# Reading a two-helix binder against ORF029

What does this target ask of a protein that tries to hold it? We start with the two chains.

Target, ORF029: MIIEKVVYNIDNGQPFLVSLNEEGESIYPDFEYTETPIPEGIYQPIYFDVENNKWIGSTREEYESSLEETHQSGVDKDKIISDLTIQLAAQQDDITNLKELTASLSLALAQIQGGISNEV

Starting design: QSLYEQALEAVLGSERRMQNIASLVEELRKDGENAVLAQDIDQINRKIFEKRVEAMLEFQKALS

Computed backbone of the complex, before any changes:
């Protein structure tokens, strides 16, 4: 499996990871998608306008104005925020680990290409 | 386990984590007080995942 790119659900912006299968065919999602990333600063509801090839969404003010006092008392927001913090930190650590791995590989390749490693 | 297989498992794990975060964001969005925060986290989550995939693509390029 080889990773190719990210695509986004045109109805909600959910990312999907596109990869190559063993036969060399790209595996795309079952839903309609775009390769155009969602721009910063647009708020729900969002969707991709295929005719104009752009994301449509609310401004922050429009989003805030559409919010009513729909407070859901059954939601443990403090626990959810804590879980989000842990998950985001873990994601950042994963990025750091891959960058370190890539640097190690680049060093090894430089040694081979530079003729430093005759240690075949 | 090869170096590539380790990196591949990690990006697939990162995709699952991105999806878990997205689910938590949806739960937080139901709380009107934190709906703007949830939307901001949603944007950050997508950007971090894009950055993660870019790092994997650079790793794959280094192997080729």
């Amino acid at each position: 499996m080889i990773i190719e790119k990210v695509v986004y659900n045109i109805d909600n912006g959910q990312p999907f990871l596109v990869s190559l299968n063993e036969e060399g065919e790209s595996i795309y999602p079952d839903f309609e998608y775009t390769e155009t990333p969602i721009p910063e600063g647009i708020y729900q509801p969002i969707y991709f306008d295929v005719e104009n090839n752009k994301w449509i969404g609310s401004t922050r003010e429009e989003y805030e104005s559409s919010l009513e006092e729909t407070h859901q008392s059954g939601v443990d927001k403090d626990k959810i925020i804590s879980d989000l913090t842990i998950q985001l930190a873990a994601q950042q650590d994963d990025i750091t680990n891959l960058k370190e791995l890539t640097a190690s590989l680049s060093l090894a390749l430089a040694q081979i290409q530079g003729g430093i490693s005759n240690e075949v | 386990q090869s170096l590539y297989e380790q990196a591949l498992e990690a990006v697939l794990g990162s995709e699952r984590r991105m999806q878990n975060i997205a689910s938590l964001v949806e739960e937080l969005r139901k709380d009107g007080e934190n709906a703007v925060l949830a939307q901001d986290i949603d944007q950050i989550n997508r950007k971090i995942f894009e950055k993660r995939v870019e790092a994997m693509l650079e790793f794959q390029k280094a192997l080729s």

The binder is a 64-residue minibinder: two helices joined by a short loop. Everything that follows, structures and outcomes alike, is computed by a model; no assay has measured any of it.

How does the design sit? Its first helix places Leu8 on the target's Met1 and Ile3, and Ile21 on the target's Leu84, Gln87 and Leu88. Its second helix runs past the target's loops and strands, then along the end of a long target helix, where Phe59 meets Leu98, Leu101, Thr102 and Leu105. Charges pair around this greasy middle: binder Asp40 with target Arg60, binder Lys47 with target Glu40, binder Arg52 with target Asp94. Each candidate below alters the current lead, and replaces it only if predicted to bind better.

## 1. Positions 59 and 62

The first candidate makes two changes in helix 2, p.Phe59Arg and p.Ala62Met. Phe59 covers target Leu98, Leu101, Thr102 and Leu105; Ala62 rests on Leu105. Would you estimate that the pair improves, impairs or maintains binding?

It likely impairs it, and the predicted loss is large. The starting design remains the current lead. Arg59 only grazes Thr102 and Leu105, and Met62 finds no lasting contact. A charged side chain probably suits this nonpolar patch poorly, though the pair cannot tell us how much each change costs.

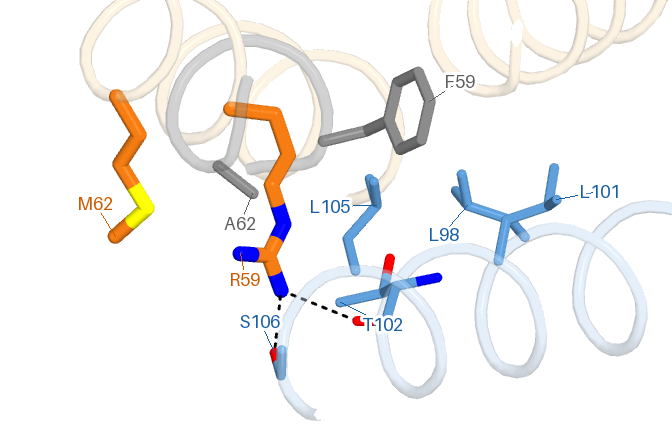
Close-up of p.Phe59Arg and p.Ala62Met, old side chains gray, new ones orange, and target Leu98, Leu101, Thr102, Leu105 and Ser106 blue. Dashes in these pictures mark polar contacts in a single prediction; the description keeps to bonds found in a majority of the models.

## 2. Positions 22 and 60

Now take p.Ala22Tyr in helix 1 with p.Gln60His in helix 2. Ala22 has no lasting contact with the target. Gln60 packs on target Ile3, and its side chain hydrogen-bonds to that residue's backbone. Is the combination harmful or helpful?

Harmful, apparently, and by a large predicted margin; the current lead stays. The model does not settle on a placement for this candidate, so there are no new contacts to read. The cause stays open, and so does the share owed to each change.

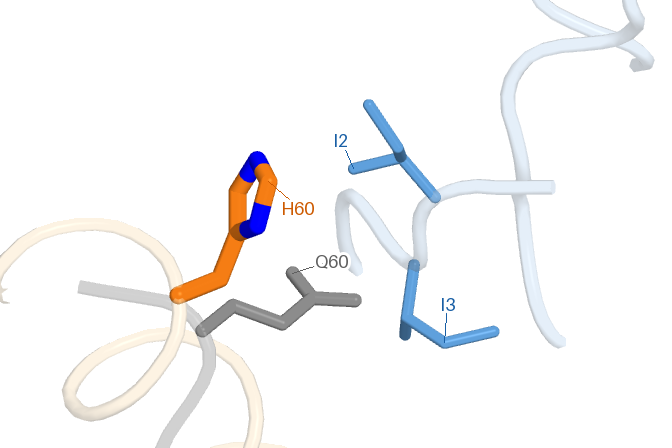
Close-up of p.Gln60His, laid onto the earlier design's pose, with target Ile2 and Ile3 drawn.

## 3. Position 46

A single change this time: p.Arg46Phe, in helix 2, where Arg46 packs on target Pro15 and Ile38. True or false: relative to the current lead, Phe46 would favor binding to the target?

False; it is predicted to disfavor binding, and the lead is kept. Phe46 leans on target Gly13, Gln14 and Pro15 but gives up Ile38. Elsewhere, Gln39 loses its hydrogen bond to the backbone of target Ile42. A stiff aromatic ring probably cannot replace the long, flexible arginine here.

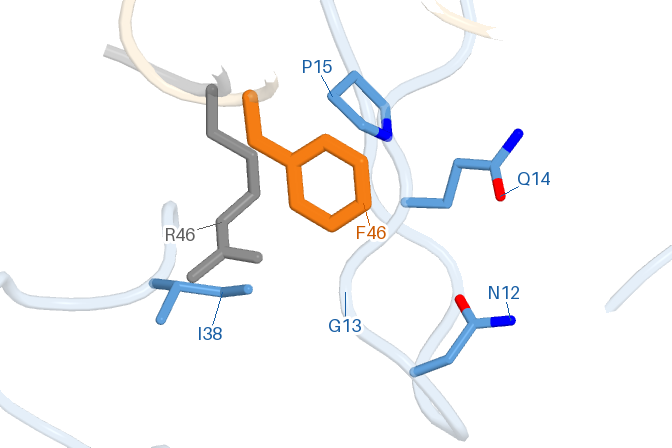
Close-up of p.Arg46Phe with target Asn12, Gly13, Gln14, Pro15 and Ile38 drawn.

## 4. Positions 39 and 52

Consider p.Gln39Asp with p.Arg52Asn, both in helix 2. Gln39 packs on target Tyr43 and Tyr63 and hydrogen-bonds to the backbone of Ile42. Arg52 packs on target Asp94, Ile95 and Leu98, with a salt bridge to Asp94. How would you rate the pair for affinity: positive, negative or null?

Positive, most likely: predicted binding is better, and this candidate becomes the current lead. Asp39 adds contact with target Gln44 and hydrogen-bonds to its backbone. Asn52 surrenders the salt bridge but hydrogen-bonds to the backbone of target Gln91 and Ile95. Perhaps short polar side chains suit these exposed backbone groups; which change matters more is unresolved.

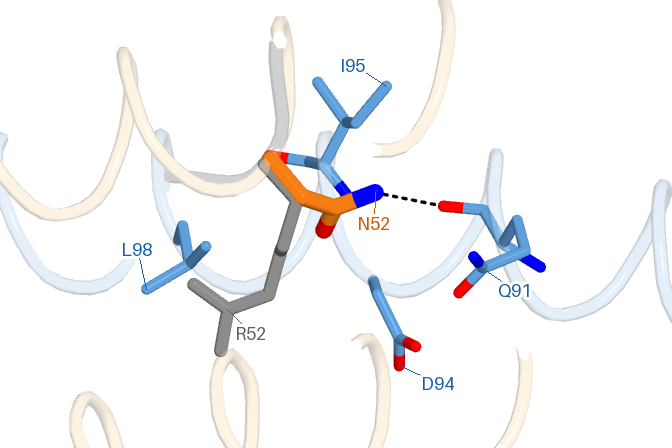
Close-up of p.Arg52Asn with target Gln91, Asp94, Ile95 and Leu98 drawn.

## 5. Positions 17 and 28

In helix 1 of this new lead, Arg17 packs on target Gln87, Ala90 and Gln91, hydrogen-bonds to Gln91 and forms a salt bridge with Asp94. Leu28 packs on target Lys77, Ile80 and Ile81. How would you characterise the impact of p.Arg17Leu and p.Leu28Ile on the bound state?

The bound state is destabilised, by prediction, and the lead does not move. Leu17 keeps only Ala90 and Gln91, while Ile28 trades Lys77 and Ile81 for Leu84. Leucine cannot pair with a negative charge, so the lost salt bridge plausibly contributes, but the two changes are not separated.

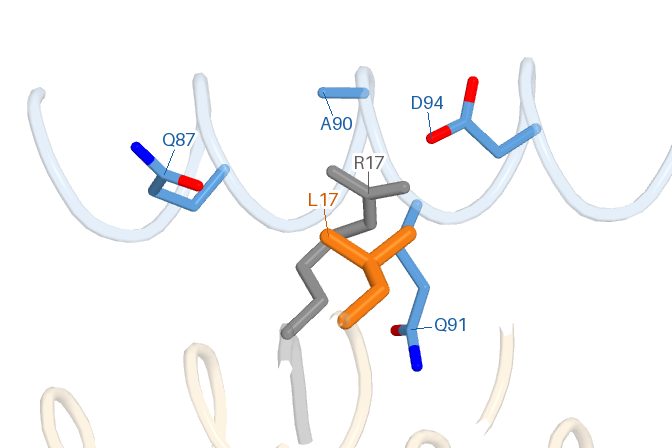
Close-up of p.Arg17Leu with target Gln87, Ala90, Gln91 and Asp94 drawn.

## 6. Position 28

What if position 28 changes alone, to methionine? The current lead still has Leu28 on target Lys77, Ile80 and Ile81. Estimate whether p.Leu28Met improves, impairs or maintains binding.

It likely maintains it: the prediction is about level, and the lead is retained. Met28 packs on Ile81 only, and Arg17 loses its hydrogen bond to target Gln91, while Ser14 gains contact with Asp94. Methionine is still a long nonpolar side chain, which may be enough here.

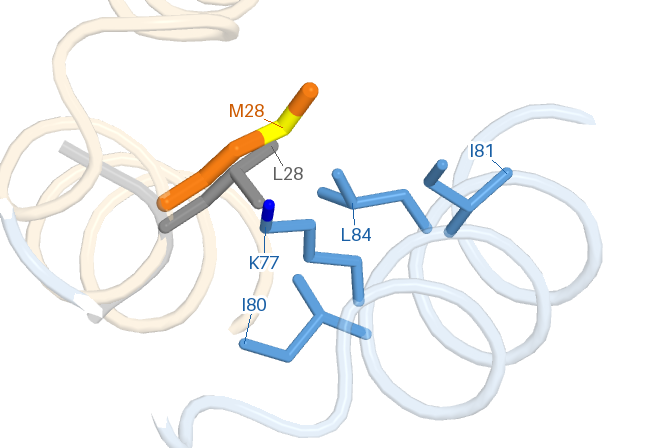
Close-up of p.Leu28Met with target Lys77, Ile80, Ile81 and Leu84 drawn.

## 7. Positions 34 and 48

Near the start of helix 2, Asn34 just brushes target Lys77 and Ile81. Further along, Ile48 packs on target Gln91. Are p.Asn34Tyr and p.Ile48Leu, made together, harmful or helpful?

Helpful, apparently: predicted binding improves, and both changes are carried forward in a new lead. Tyr34 now packs firmly on Lys77 and Ile81, and Leu48 reaches target Leu88 and Gln92 as well as Gln91. The larger aromatic side chain at 34 offers more surface to cover the target, a likely part of the gain, but the credit remains shared.

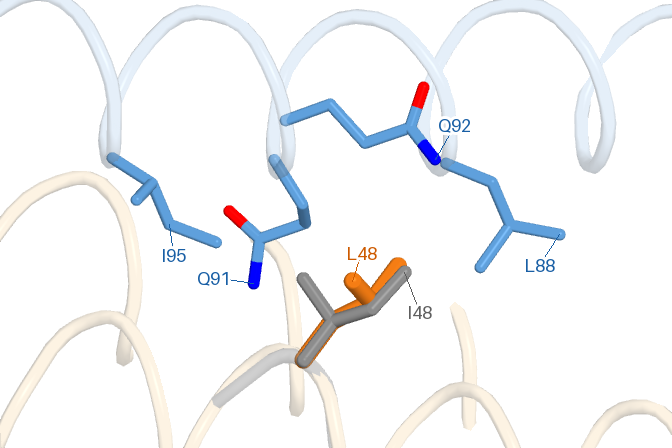
Close-up of p.Ile48Leu with target Leu88, Gln91, Gln92 and Ile95 drawn.

## 8. Position 10

Ala10, in helix 1, packs on target Leu98 with its one small methyl group. True or false: relative to the current lead, p.Ala10Ile would favor binding to the target?

True, according to the prediction. Binding is modelled as better, and Ile10 enters the current lead. It packs on target Asp94 and Asn97 as well as Leu98. A bigger nonpolar side chain probably fills space that alanine leaves uncovered, and because this change stands alone, the predicted gain belongs to it.

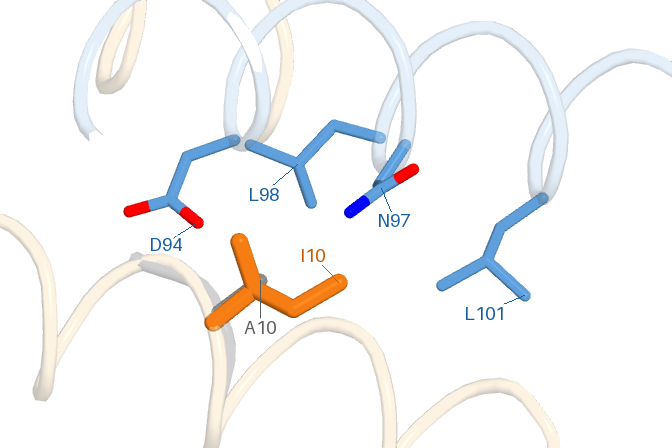
Close-up of p.Ala10Ile with target Asp94, Asn97, Leu98 and Leu101 drawn.

## 9. Positions 41 and 58

Two more changes in helix 2: p.Ile41Val, where Ile41 packs on target Leu84, and p.Glu58Lys, where Glu58 only skims target Thr102. Positive, negative or null for affinity?

Null, most likely; predicted binding is about the same, and the lead stands. Val41 still packs on Leu84, and Lys58 has no lasting contact. Valine is only slightly smaller than isoleucine and equally nonpolar, which fits the small effect.

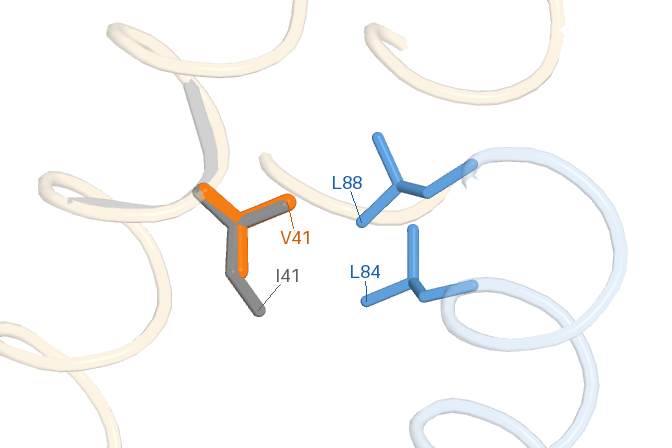
Close-up of p.Ile41Val with target Leu84 and Leu88 drawn.

## 10. Positions 3 and 24

Back to helix 1. Leu3 packs on target Ser104 and Leu105, and Leu24 on target Ile80 and Leu84. How would p.Leu3Ser and p.Leu24Ile together affect the bound state?

It is essentially unaltered, the model suggests, and the lead holds. Ser3 merely touches Leu101, and Ile24 keeps Leu84 but not Ile80. Asn20 gains a hydrogen bond to target Gln87, while Asn52 loses one to the backbone of Ile95. These mixed contacts do not explain why the balance comes out level.

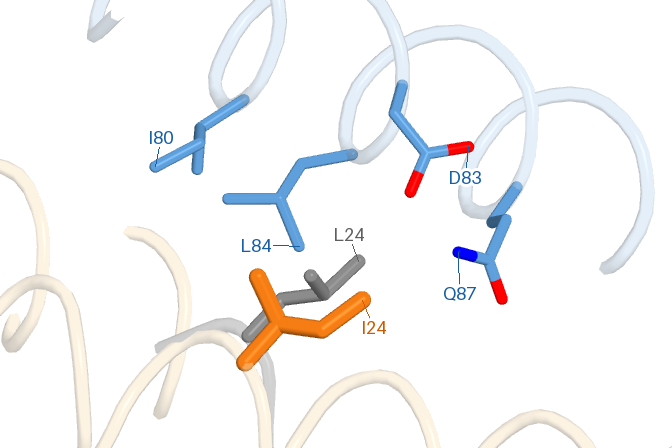
Close-up of p.Leu24Ile with target Ile80, Asp83, Leu84 and Gln87 drawn.

## 11. Positions 24 and 62

Suppose position 24 takes a charge instead: p.Leu24Lys, alongside p.Ala62Val. Leu24 packs on target Ile80 and Leu84; Ala62 lightly touches Thr102, Leu105 and Leu109. Does the pair improve, impair or maintain binding?

It likely maintains it, with predicted binding about equal and no new lead. Lys24 keeps Leu84 and forms a salt bridge with target Asp83. Val62 packs on Thr102 and Leu105. The new charge pair may offset the lost contact with Ile80.

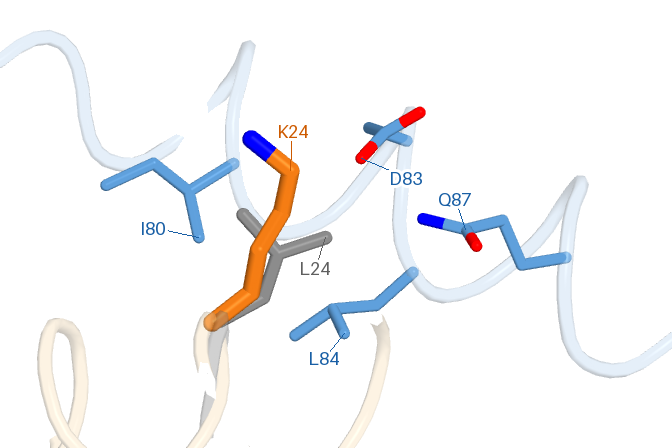
Close-up of p.Leu24Lys with target Ile80, Asp83, Leu84 and Gln87 drawn.

## 12. Positions 20 and 46

Asn20 lightly touches target Gln87, and Arg46 packs on Pro15 and Ile38. Are p.Asn20Gln and p.Arg46Lys harmful or helpful as a pair?

Neither, apparently: the prediction is nearly unchanged, so the lead stays put. Gln20 touches Gln87 as lightly as before, and Lys46 keeps both Pro15 and Ile38. Lysine is also long, flexible and positively charged, a likely reason it stands in for arginine where phenylalanine does not.

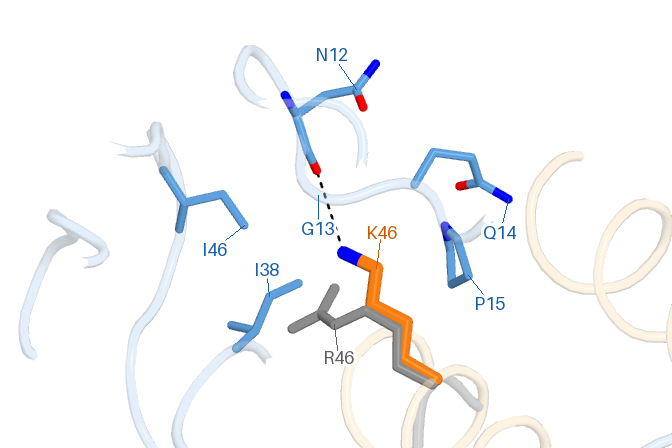
Close-up of p.Arg46Lys with target Asn12, Gly13, Gln14, Pro15, Ile38 and Ile46 drawn.

## 13. Positions 48 and 63

Leu48 packs on target Leu88 and Gln91, and Leu63, near the binder's end, packs on Leu105. True or false: relative to the current lead, p.Leu48Ile with p.Leu63Ala would favor binding to the target?

False; binding is predicted to be about unaffected, and the lead is unchanged. Ile48 retains Gln91 but not Leu88, and Ala63 barely reaches Leu105. Some nonpolar contact is lost at both places, yet the contacts do not show why this costs so little.

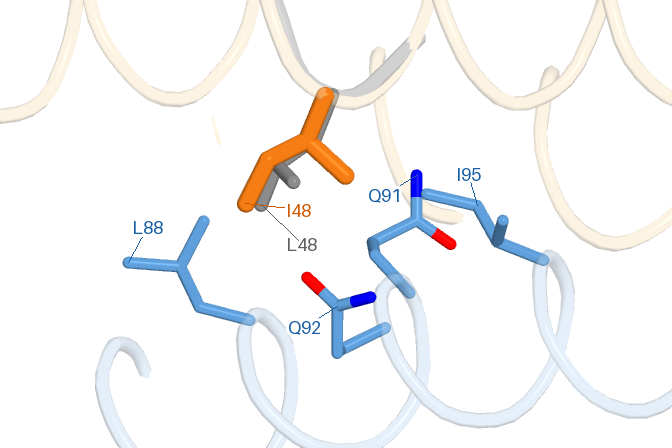
Close-up of p.Leu48Ile with target Leu88, Gln91, Gln92 and Ile95 drawn.

## 14. Position 39

Asp39 packs on target Tyr43, Gln44 and Tyr63 and hydrogen-bonds to the backbone of Gln44. Lengthen it by one carbon, p.Asp39Glu. Is that positive, negative or null for affinity?

Null, most likely, with predicted binding about the same and Asp39 kept in the lead. Glu39 packs on the same three residues but loses the hydrogen bond. The preserved negative charge and packing may be what counts, with that bond less decisive than it looks.

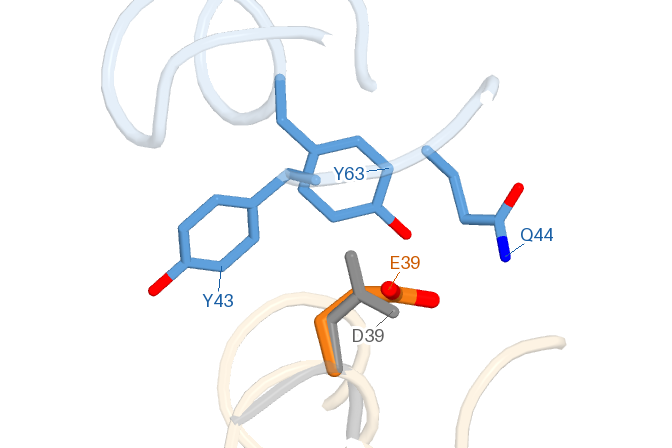
Close-up of p.Asp39Glu with target Tyr43, Gln44 and Tyr63 drawn.

## 15. Positions 34 and 57

Tyr34 packs on target Lys77 and Ile81, and Leu57 on target Ile3 and Glu4. What happens to the bound state with p.Tyr34Pro and p.Leu57Thr?

It is destabilised, by prediction, and the lead survives. Pro34 has no lasting contact, and Thr57 only brushes Ile3 and Glu4. Both replacements are smaller, so lost packing is a fair inference, though we cannot say which loss weighs more.

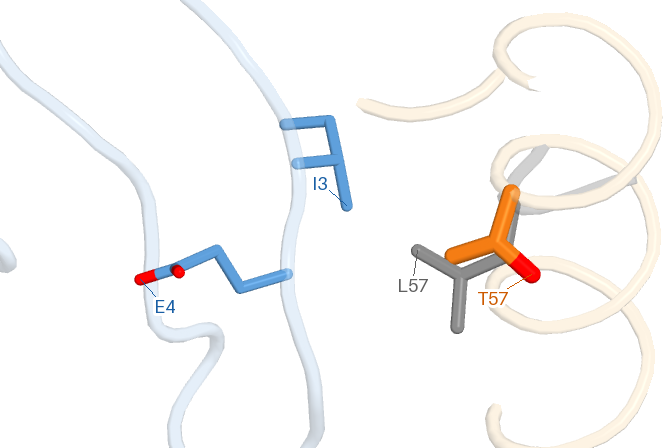
Close-up of p.Leu57Thr with target Ile3 and Glu4 drawn.

## 16. Position 45

Asn45, in helix 2, makes only faint contact with target Leu88. Estimate whether p.Asn45Ser improves, impairs or maintains binding.

It likely maintains it; predicted binding is about the same, and Asn45 stays. Ser45 touches Leu88 just as faintly. One small polar residue replaces another where little contact exists, which probably explains the quiet result.

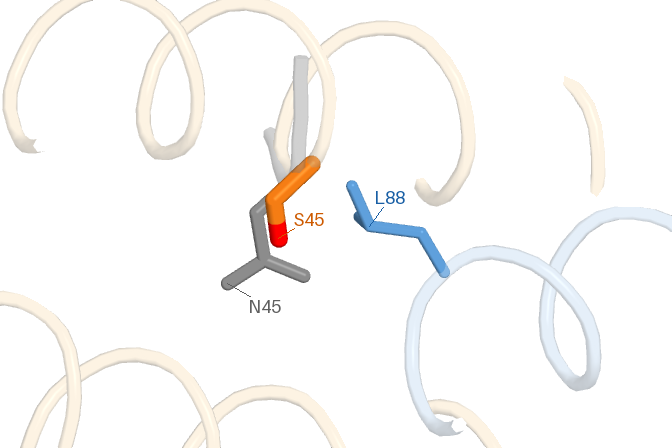
Close-up of p.Asn45Ser with target Leu88 drawn.

## What this target wants

The best design overall is the lead set at position 10, carrying Ile10, Tyr34, Asp39, Leu48 and Asn52. It is predicted to bind far better than the starting design.

Final design: QSLYEQALEIVLGSERRMQNIASLVEELRKDGEYAVLADDIDQINRKLFEKNVEAMLEFQKALS

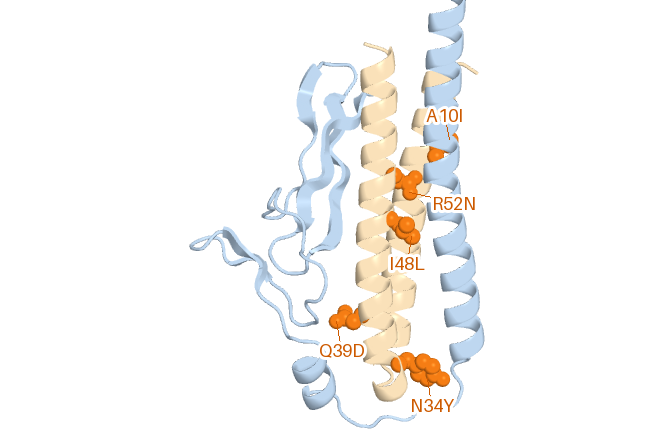
The whole final complex, target pale blue and binder pale orange, with the side chains that differ from the start as orange spheres.

So what do the predictions favor? Along the target's long helix, they favor nonpolar cover. Ile10 against Asp94, Asn97 and Leu98 is the clearest case, since it was tested alone. Phe59 belongs to the same surface, and arginine there is best avoided, with the caution that it was tried only beside Met62. At 34, tyrosine over Lys77 and Ile81 looks favorable and proline looks risky, but both came with a partner change.

Polar positions need more particular choices. Arg17 appears worth keeping for its contacts with Gln91 and Asp94, although its replacement was never isolated. Position 46 prefers a long, basic side chain over Pro15 and Ile38; phenylalanine alone is predicted to weaken binding. An acidic residue suits position 39, near Tyr43, Gln44 and Tyr63, and asparagine at 52 can reach the backbone of Gln91 and Ile95. Gln60 is best left in place until its change is tested apart from Tyr22.

Other positions are more forgiving. Position 28 accepts methionine, 45 accepts serine, and 41 appears to accept valine. Position 24 tolerates isoleucine or lysine in the pairs tried, and 48 can be leucine or isoleucine. The broad lesson is to match greasy with greasy, keep charges where they have partners, and spend changes where a small side chain leaves the target uncovered.